User: The target is a DUF4440 domain-containing protein from Nocardia.

Target sequence: MPALAHLADVVAALHFDLAEWMSSNAPPKVFDRFANALDDKFSAVTTVGQVIDRDTLLAGVWSAKNSQPGLRIEVSDLEELAHSGKLVTVRFVAENCLAEVRTRRLVTAILLVADHGYLWRSVHETAVAKTE

Starting minibinder sequence: MEEREAAAEQFRELFRLAAERGDREAVLARLDEELEEVESLIENAEDPEDKRAYKRARSILERLRRRYL

In silico complex, binder last:
């Protein structure tokens, strides 16, 4: 599989699992798969400027099980920005779709190359205002 | 209006409570509720893989709780 297409699949799979967990009474293996994709030192900067670590994010995701029925998350416009050793930096668009509401964000992420794929080390999200 | 926050922000309800009010006891109370629920899931799980996944979720919740004590 070409490297960029594989990265796109990796990014899409994470967001699909997150949406599945939040939109349904998913089995716990869906949460487990999402959690195991995050490196032990994972952190994120949210669209409201908060830095959150792995356990805080995962506790929030756990508590959000089936909280948004119908939620879908669409990922597009993936770019690889850098690849140095085991670090890969990507940028993409993530769009949450719930009912008639669509909410977009630009995401820059750092992934670690691992034996079984990639682990997410860091995410920085910026909300995209309505445009055009 | 805050009621129109992006859908992505709503899954962070636990962090929002902690950050918005600075209320340690509210965060601990919510974590205790989640821990009670996950203990019930562990006790009632019939599939060993489900049971292990619930135990991993419990570990995450317990680590976070310890930080607020």
């Amino acid at each position: 599989m070409p490297a960029l297409a594989h990265l796109a699949d990796v990014v899409a799979a994470l967001h699909f699992d997150l949406a599945e967990w939040m939109s349904s009474n998913a089995p716990p293996k869906v949460f487990d798969r999402f959690a195991n994709a995050l490196d032990d030192k994972f952190s994120a900067v949210t669209t409201v400027g908060q830095v959150i670590d792995r356990d805080t994010l995962l506790a929030g995701v756990w508590s959000a099980k089936n909280s948004q029925p119908g939620l879908r998350i669409e990922v597009s416009d993936l770019e690889e920005l850098a690849h140095s050793g085991k670090l890969v930096t990507v940028r993409f668009v993530a769009e949450n779709c719930l009912a008639e509401v669509r909410t977009r964000r630009l995401v820059t992420a750092i992934l670690l190359v691992a034996d079984h794929g990639y682990l997410w080390r860091s995410v920085h999200e910026t909300a995209v205002a309505k445009t055009e | 209006m805050e009621e129109r926050e992006a859908a992505a922000e709503q899954f962070r309800e636990l962090f929002r409570l902690a950050a918005e009010r600075g209320d340690r006891e509210a965060v601990l109370a919510r974590l205790d509720e989640e821990l009670e629920e996950v203990e019930s899931l562990i006790e009632n799980a019939e599939d060993p893989e489900d049971k292990r996944a619930y135990k991993r979720a419990r570990s995450i919740l317990e680590r976070l709780r310890r930080r607020y004590l």

Expert: All structures and binding changes here are computed predictions, unconfirmed by measurement.

User: What would you expect p.Arg30Tyr/p.Ile60Val/p.Leu61Val in the binder to do to binding?

Expert: Probably weaken it greatly. In the starting parent sequence, Ile60 rests against target Phe31, Asp55 and Leu58, Leu61 meets target Ala59 and Trp62, and Arg30 grazes target Ser63. Shorter valines may underfill this largely hydrophobic patch, but the variant cannot be placed reliably, so its contacts are unknown.

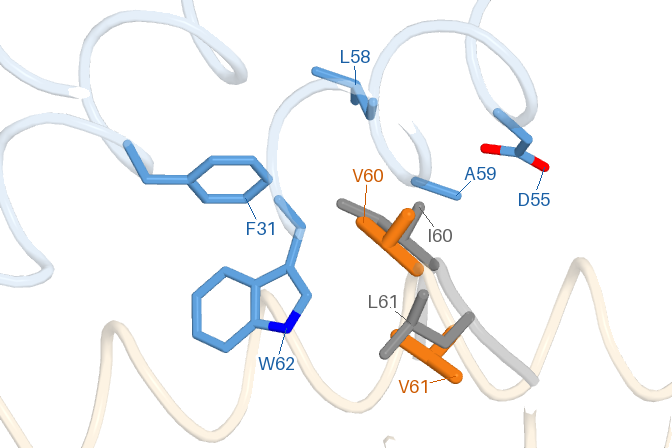
Edits p.Ile60Val/p.Leu61Val near target Phe31, Leu58 and Trp62, with old side chains gray, new ones orange and target residues blue. Each close-up shows one of several predicted models, with close polar atoms joined by dashes; only those that persist from model to model count as bonds in the text.

User: After p.Leu41Met/p.Asp50Tyr/p.Ala57Phe, does binding go down?

Expert: Yes, predicted binding drops sharply. Binder Phe57 adds target Ala59 to its Trp62 contact, and Tyr50 adds target Pro27 to Pro28, but Met41 nearly loses target Trp62. The binder shifts, and its first helix loses target Met22, Ile52 and Leu57. A ring replacing a methyl group may wedge the surfaces apart.

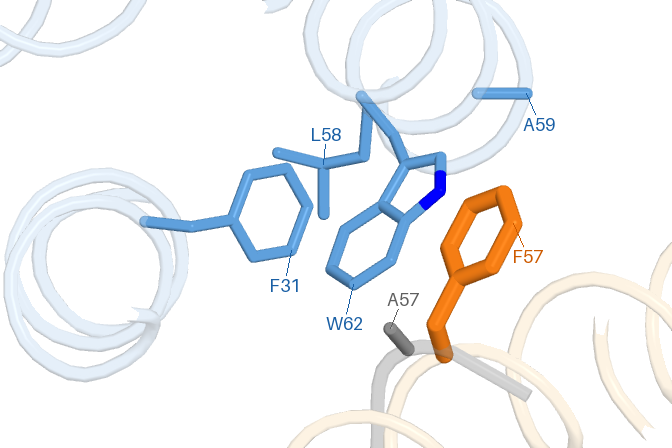
Edit p.Ala57Phe near target Phe31, Leu58, Ala59 and Trp62.

User: Characterise the effect of p.Phe15Val/p.Ala19Thr/p.Ala53Val on binding.

Expert: Favourable: predicted binding improves, and this becomes the parent sequence. Thr19, bearing a hydroxyl, hydrogen-bonds to target Gln50, which alanine only brushes. Val15 keeps just target Ile52 from phenylalanine's broader footprint. Val53 stays on target Pro28 and Asp32, while binder Arg52 gains a salt bridge to that aspartate and Arg56 a hydrogen bond to its backbone. These polar links may explain the gain, though no edit is isolated.

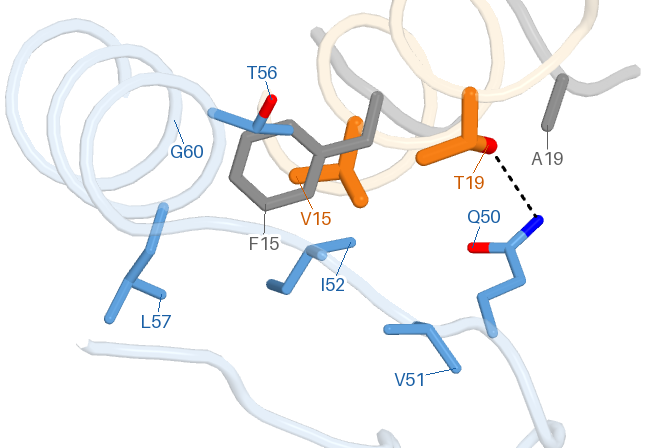
Edits p.Phe15Val/p.Ala19Thr near target Gln50, Ile52 and Thr56.

User: Does the p.Glu34Leu/p.Arg63Gln variant enhance binding?

Expert: No, modelled binding is about the same, so the parent sequence stays. Leu34 lies against target Ser63 as glutamate does. Gln63 replaces a salt bridge to target Asp55 with a hydrogen bond, but also removes a positive charge near target Arg54. Lost attraction and relieved repulsion may cancel.

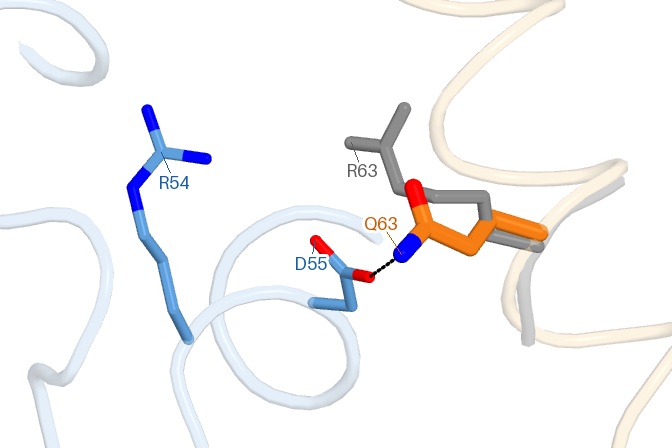
Edit p.Arg63Gln near target Arg54 and Asp55.

User: What would you expect from p.Arg4Ile/p.Thr19Asp/p.Ala57Pro, if anything?

Expert: Much weaker predicted binding. The binder moves, and its residue 4 goes from skimming target Ser67 to touching Leu18, Met22 and Val61. Asp19 loses the hydrogen bond to target Gln50. Pro57 touches target Phe31 as well as Trp62, but proline lacks a backbone amide hydrogen and may distort the binder's third helix.

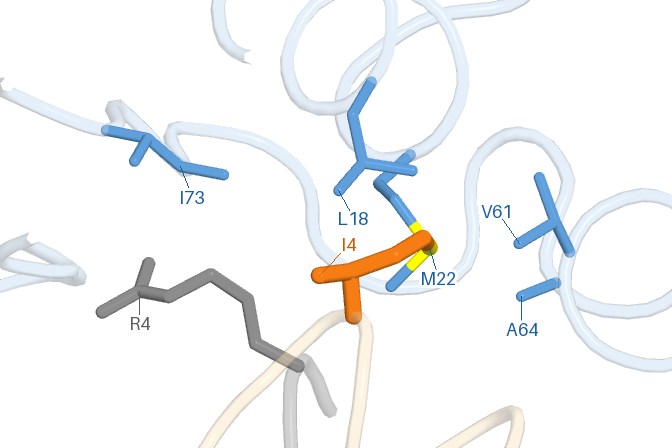
Edit p.Arg4Ile near target Leu18, Met22 and Val61, with the old binder laid onto the new pose.

User: Does binding fall with p.Val15Ile/p.Arg30Phe/p.Leu64Ile?

Expert: No, it is predicted to stay about level, and the edits are not kept. Ile15 leaves target Ile52, Phe30 grazes target Ser63 like the arginine before it, and Ile64 firms up a faint contact with target Asp55. As the binder shifts, its Arg67 gains a hydrogen bond to target Thr56, perhaps offsetting packing lost along the first helix.

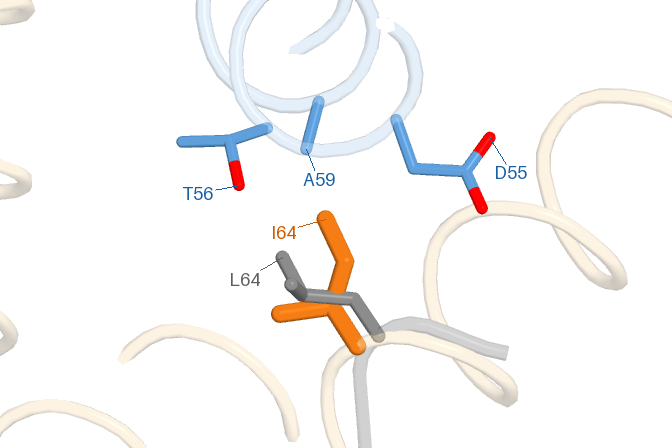
Edit p.Leu64Ile near target Asp55, Thr56 and Ala59.

User: Characterise the effect of p.Arg12Leu/p.Leu41Gln.

Expert: Favourable: computed binding improves, and both edits enter the parent sequence. Where Arg12 has no lasting contact, Leu12 nestles against target Ile52 and makes a backbone hydrogen bond to target Gln50. The first helix trades some contacts, with Val15 gaining target Thr56, while Gln41 largely withdraws from target Trp62. Pairing leucine with a hydrophobic isoleucine plausibly helps, although the edits are not tested separately.

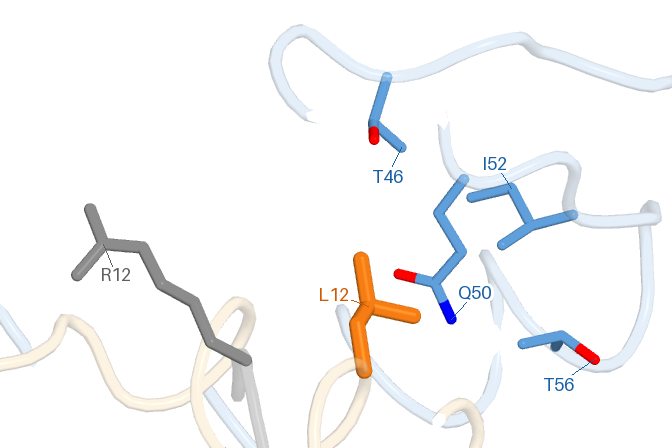
Edit p.Arg12Leu near target Thr46, Gln50, Ile52 and Thr56.

User: Does p.Leu12His/p.Val38Met/p.Ala57Ile enhance binding?

Expert: No, it greatly reduces predicted binding. His12 loses target Gln50 and Ile52. Met38 and Ile57 retain target Trp62, and Ile57 reaches target Phe31, which binder Ile60 now loses. A more polar residue at 12 and crowding at 57 could both contribute.

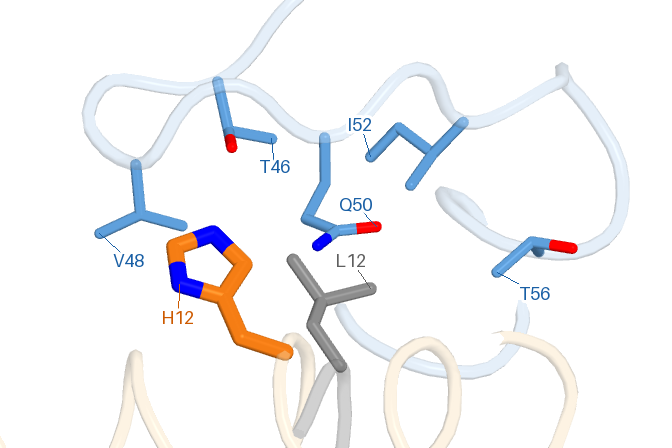
Edit p.Leu12His near target Gln50, Ile52 and Thr56.

User: What should p.Ala8Leu/p.Val27Leu do to binding strength?

Expert: It is expected to strengthen it, and this becomes the parent sequence. Ala8 hardly reaches target Gly60 and Ala64, whereas Leu8 settles against target Met22, Gly60 and Val61. The longer side chain probably covers hydrophobic surface that alanine leaves open. Binder residue 27 has no stable target contact in either form, though an effect through the fold remains possible.

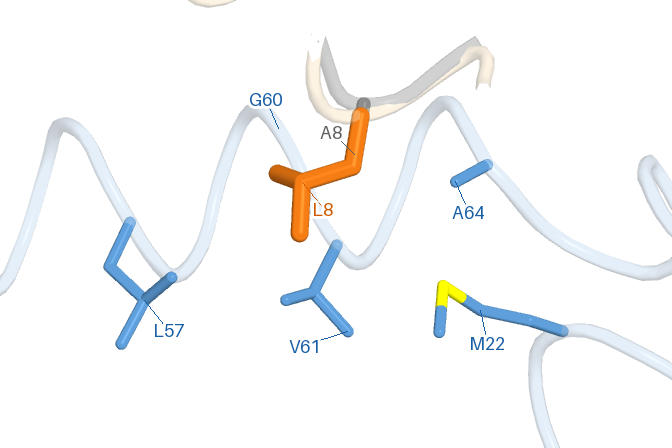
Edit p.Ala8Leu near target Met22, Gly60 and Val61.

User: After p.Ala6Glu/p.Arg30Lys, is binding lower?

Expert: No, modelled binding holds roughly steady, and the parent sequence stands. Glu6 turns a glancing contact with target Gln68 into a closer one, and Lys30 just reaches target Ser63, where arginine has no steady partner. These peripheral contacts probably bury too little surface to matter.

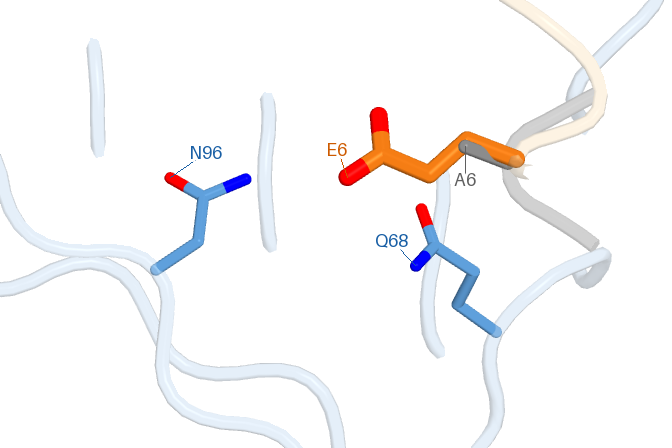
Edit p.Ala6Glu near target Gln68 and Asn96.

User: How would you characterise p.Glu34Gln/p.Arg63Phe?

Expert: Neutral: predicted binding is essentially unaltered, and neither edit is kept. Gln34 preserves the contact with target Ser63. Phe63 leans on target Asp55, giving up both the salt bridge and the like charge beside target Arg54. Again, those changes may balance.

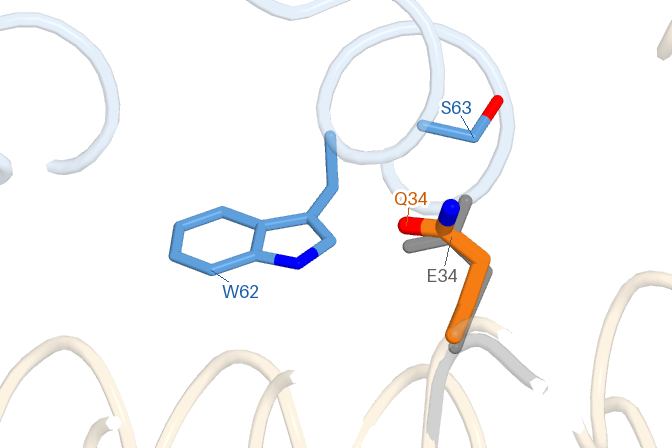
Edit p.Glu34Gln near target Trp62 and Ser63.

User: Does the p.Ala6Thr/p.Arg56Phe/p.Arg66Lys variant enhance binding?

Expert: No, computed binding is much the same, so the parent sequence remains. Arg56 makes polar bonds to target Asp32 and Asn36 but sits near positive Arg54; Phe56 instead lies against target Phe31 and Ala35. Hydrophobic contact may substitute for the polar network. Thr6 draws closer to target Gln68, and binder residue 66 stays out of contact.

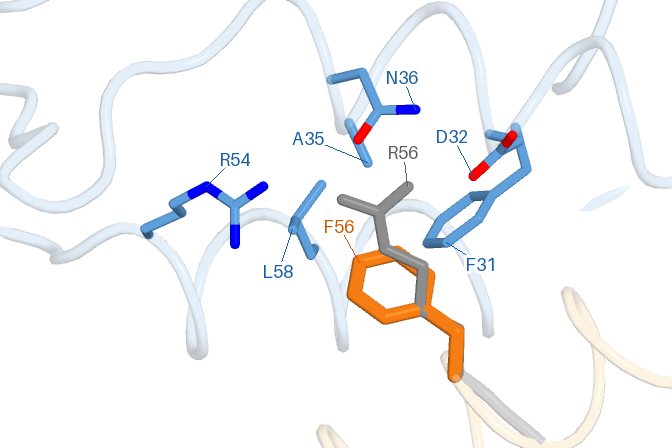
Edit p.Arg56Phe near target Phe31, Asp32, Ala35 and Asn36.

User: What would you expect p.Phe11Ala/p.Leu64Gln to do?

Expert: Weaken binding severely, by prediction. Phe11 covers target Ala59 and Gly60, small residues that let a ring approach the helix closely; Ala11 merely brushes target Met22 and Gln68. The binder shifts, and its Leu8 loses target Met22 and Gly60. Gln64 keeps target Thr56 and adds a hydrogen bond to it, so the missing ring seems the likelier cause.

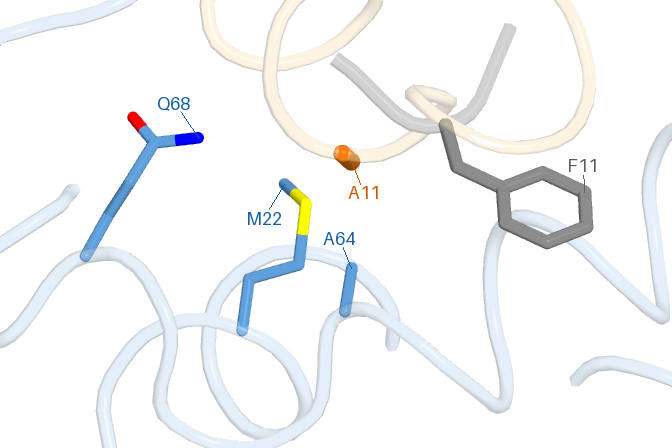
Edit p.Phe11Ala near target Met22, Ala64 and Gln68, with the old binder laid onto the new pose.

User: Does binding go down after p.Arg4Met/p.Ala6Leu?

Expert: No, it is predicted to stay about level, and the edits are not carried forward. Both original residues only skim target Gln68. Met4 now meets target Asn96, Cys97, Leu98 and Val101, and Leu6 meets target Gln68 and Leu71. The contacts do not explain why this added packing brings no gain.

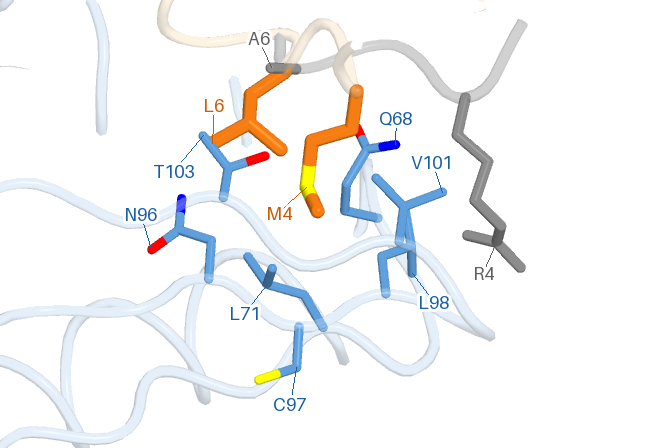
Edits p.Arg4Met/p.Ala6Leu near target Gln68, Leu71, Leu98 and Val101, with the old binder laid onto the new pose.

User: Characterise the effect of p.Leu8Ile/p.Leu12Met/p.Ala57Asp.

Expert: Strongly unfavourable: predicted binding suffers badly. No dependable bound arrangement emerges, so only the old contacts offer clues. Asp57 would put a charge where alanine meets target Trp62, and burying a charge is costly. Reshaping binder residues 8 and 12 could also disturb their fit against target Val61 and Ile52.

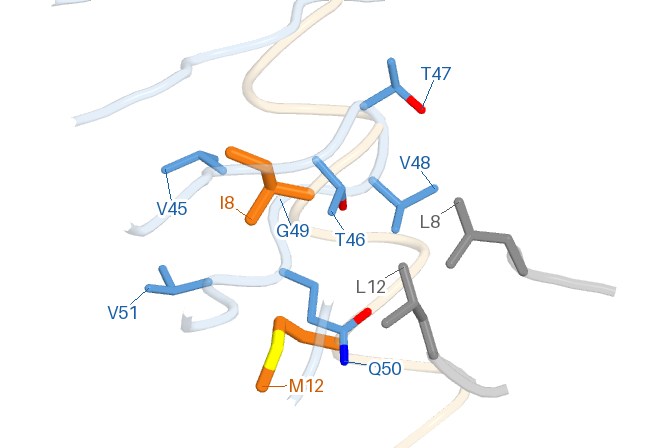
Edits p.Leu8Ile/p.Leu12Met near target Thr46, Val48 and Gln50, with the variant laid onto the earlier design's pose.

User: Does p.Arg52Lys/p.Arg63Lys enhance binding?

Expert: No, expected binding is about unchanged, and the parent sequence stays. Lys63 preserves the salt bridge to target Asp55, while Lys52 loses the one to target Asp32. That bridge appears dispensable, perhaps because binder Arg56 also pairs with this aspartate.

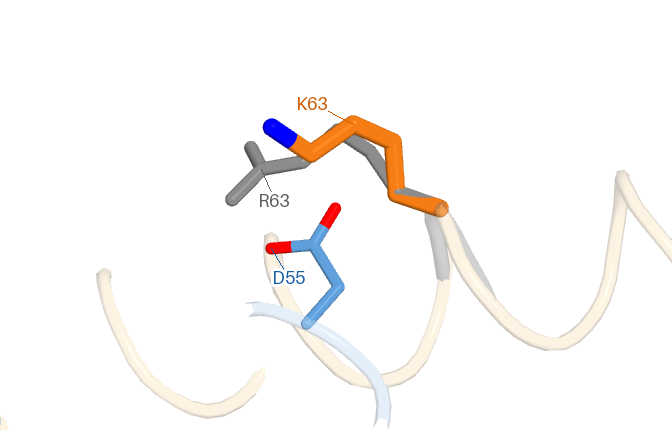
Edit p.Arg63Lys near target Asp55.

User: Which design is best overall?

Expert: The one carrying p.Ala8Leu/p.Arg12Leu/p.Phe15Val/p.Ala19Thr/p.Val27Leu/p.Leu41Gln/p.Ala53Val. It is predicted to bind far better than the start, with a confidently modelled interface.

Final sequence: MEEREAALEQFLELVRLATERGDREALLARLDEELEEVESQIENAEDPEDKRVYKRARSILERLRRRYL

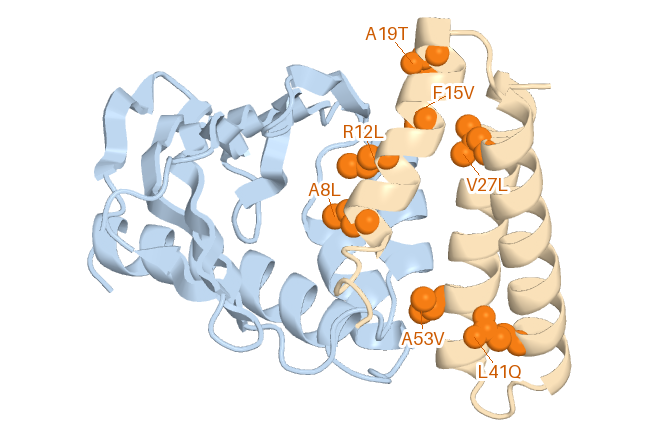
The final complex, with the target pale blue, the binder pale orange and side chains that differ from the start as orange spheres.

User: What does this target want from a binder?

Expert: The predictions favour a close hydrophobic fit, although grouped edits leave individual contributions inferred. On the binder's first helix, that means leucine at 8 against target Met22 and Val61, phenylalanine at 11 over target Ala59 and Gly60, leucine at 12 against target Ile52, and valine at 15 by target Thr56. Binder Val38, Tyr54 and Ala57 surround target Trp62, Val53 meets target Pro28, and the large aliphatic Ile60 and Leu61 together cover target Phe31, Leu58 and Ala59.

Binder arginines 52, 56, 63 and 67 complement target Asp32, Asp55 and Asp53, but the first three tolerate replacement. Extra contacts from binder positions 4, 6 and 30 bring no evident benefit.

Above all, the predictions favour keeping binder residue 57 as alanine: every variant with phenylalanine, proline, isoleucine or aspartate there fares far worse, always alongside other edits. They also caution against shrinking binder Phe11, or Ile60 and Leu61 together.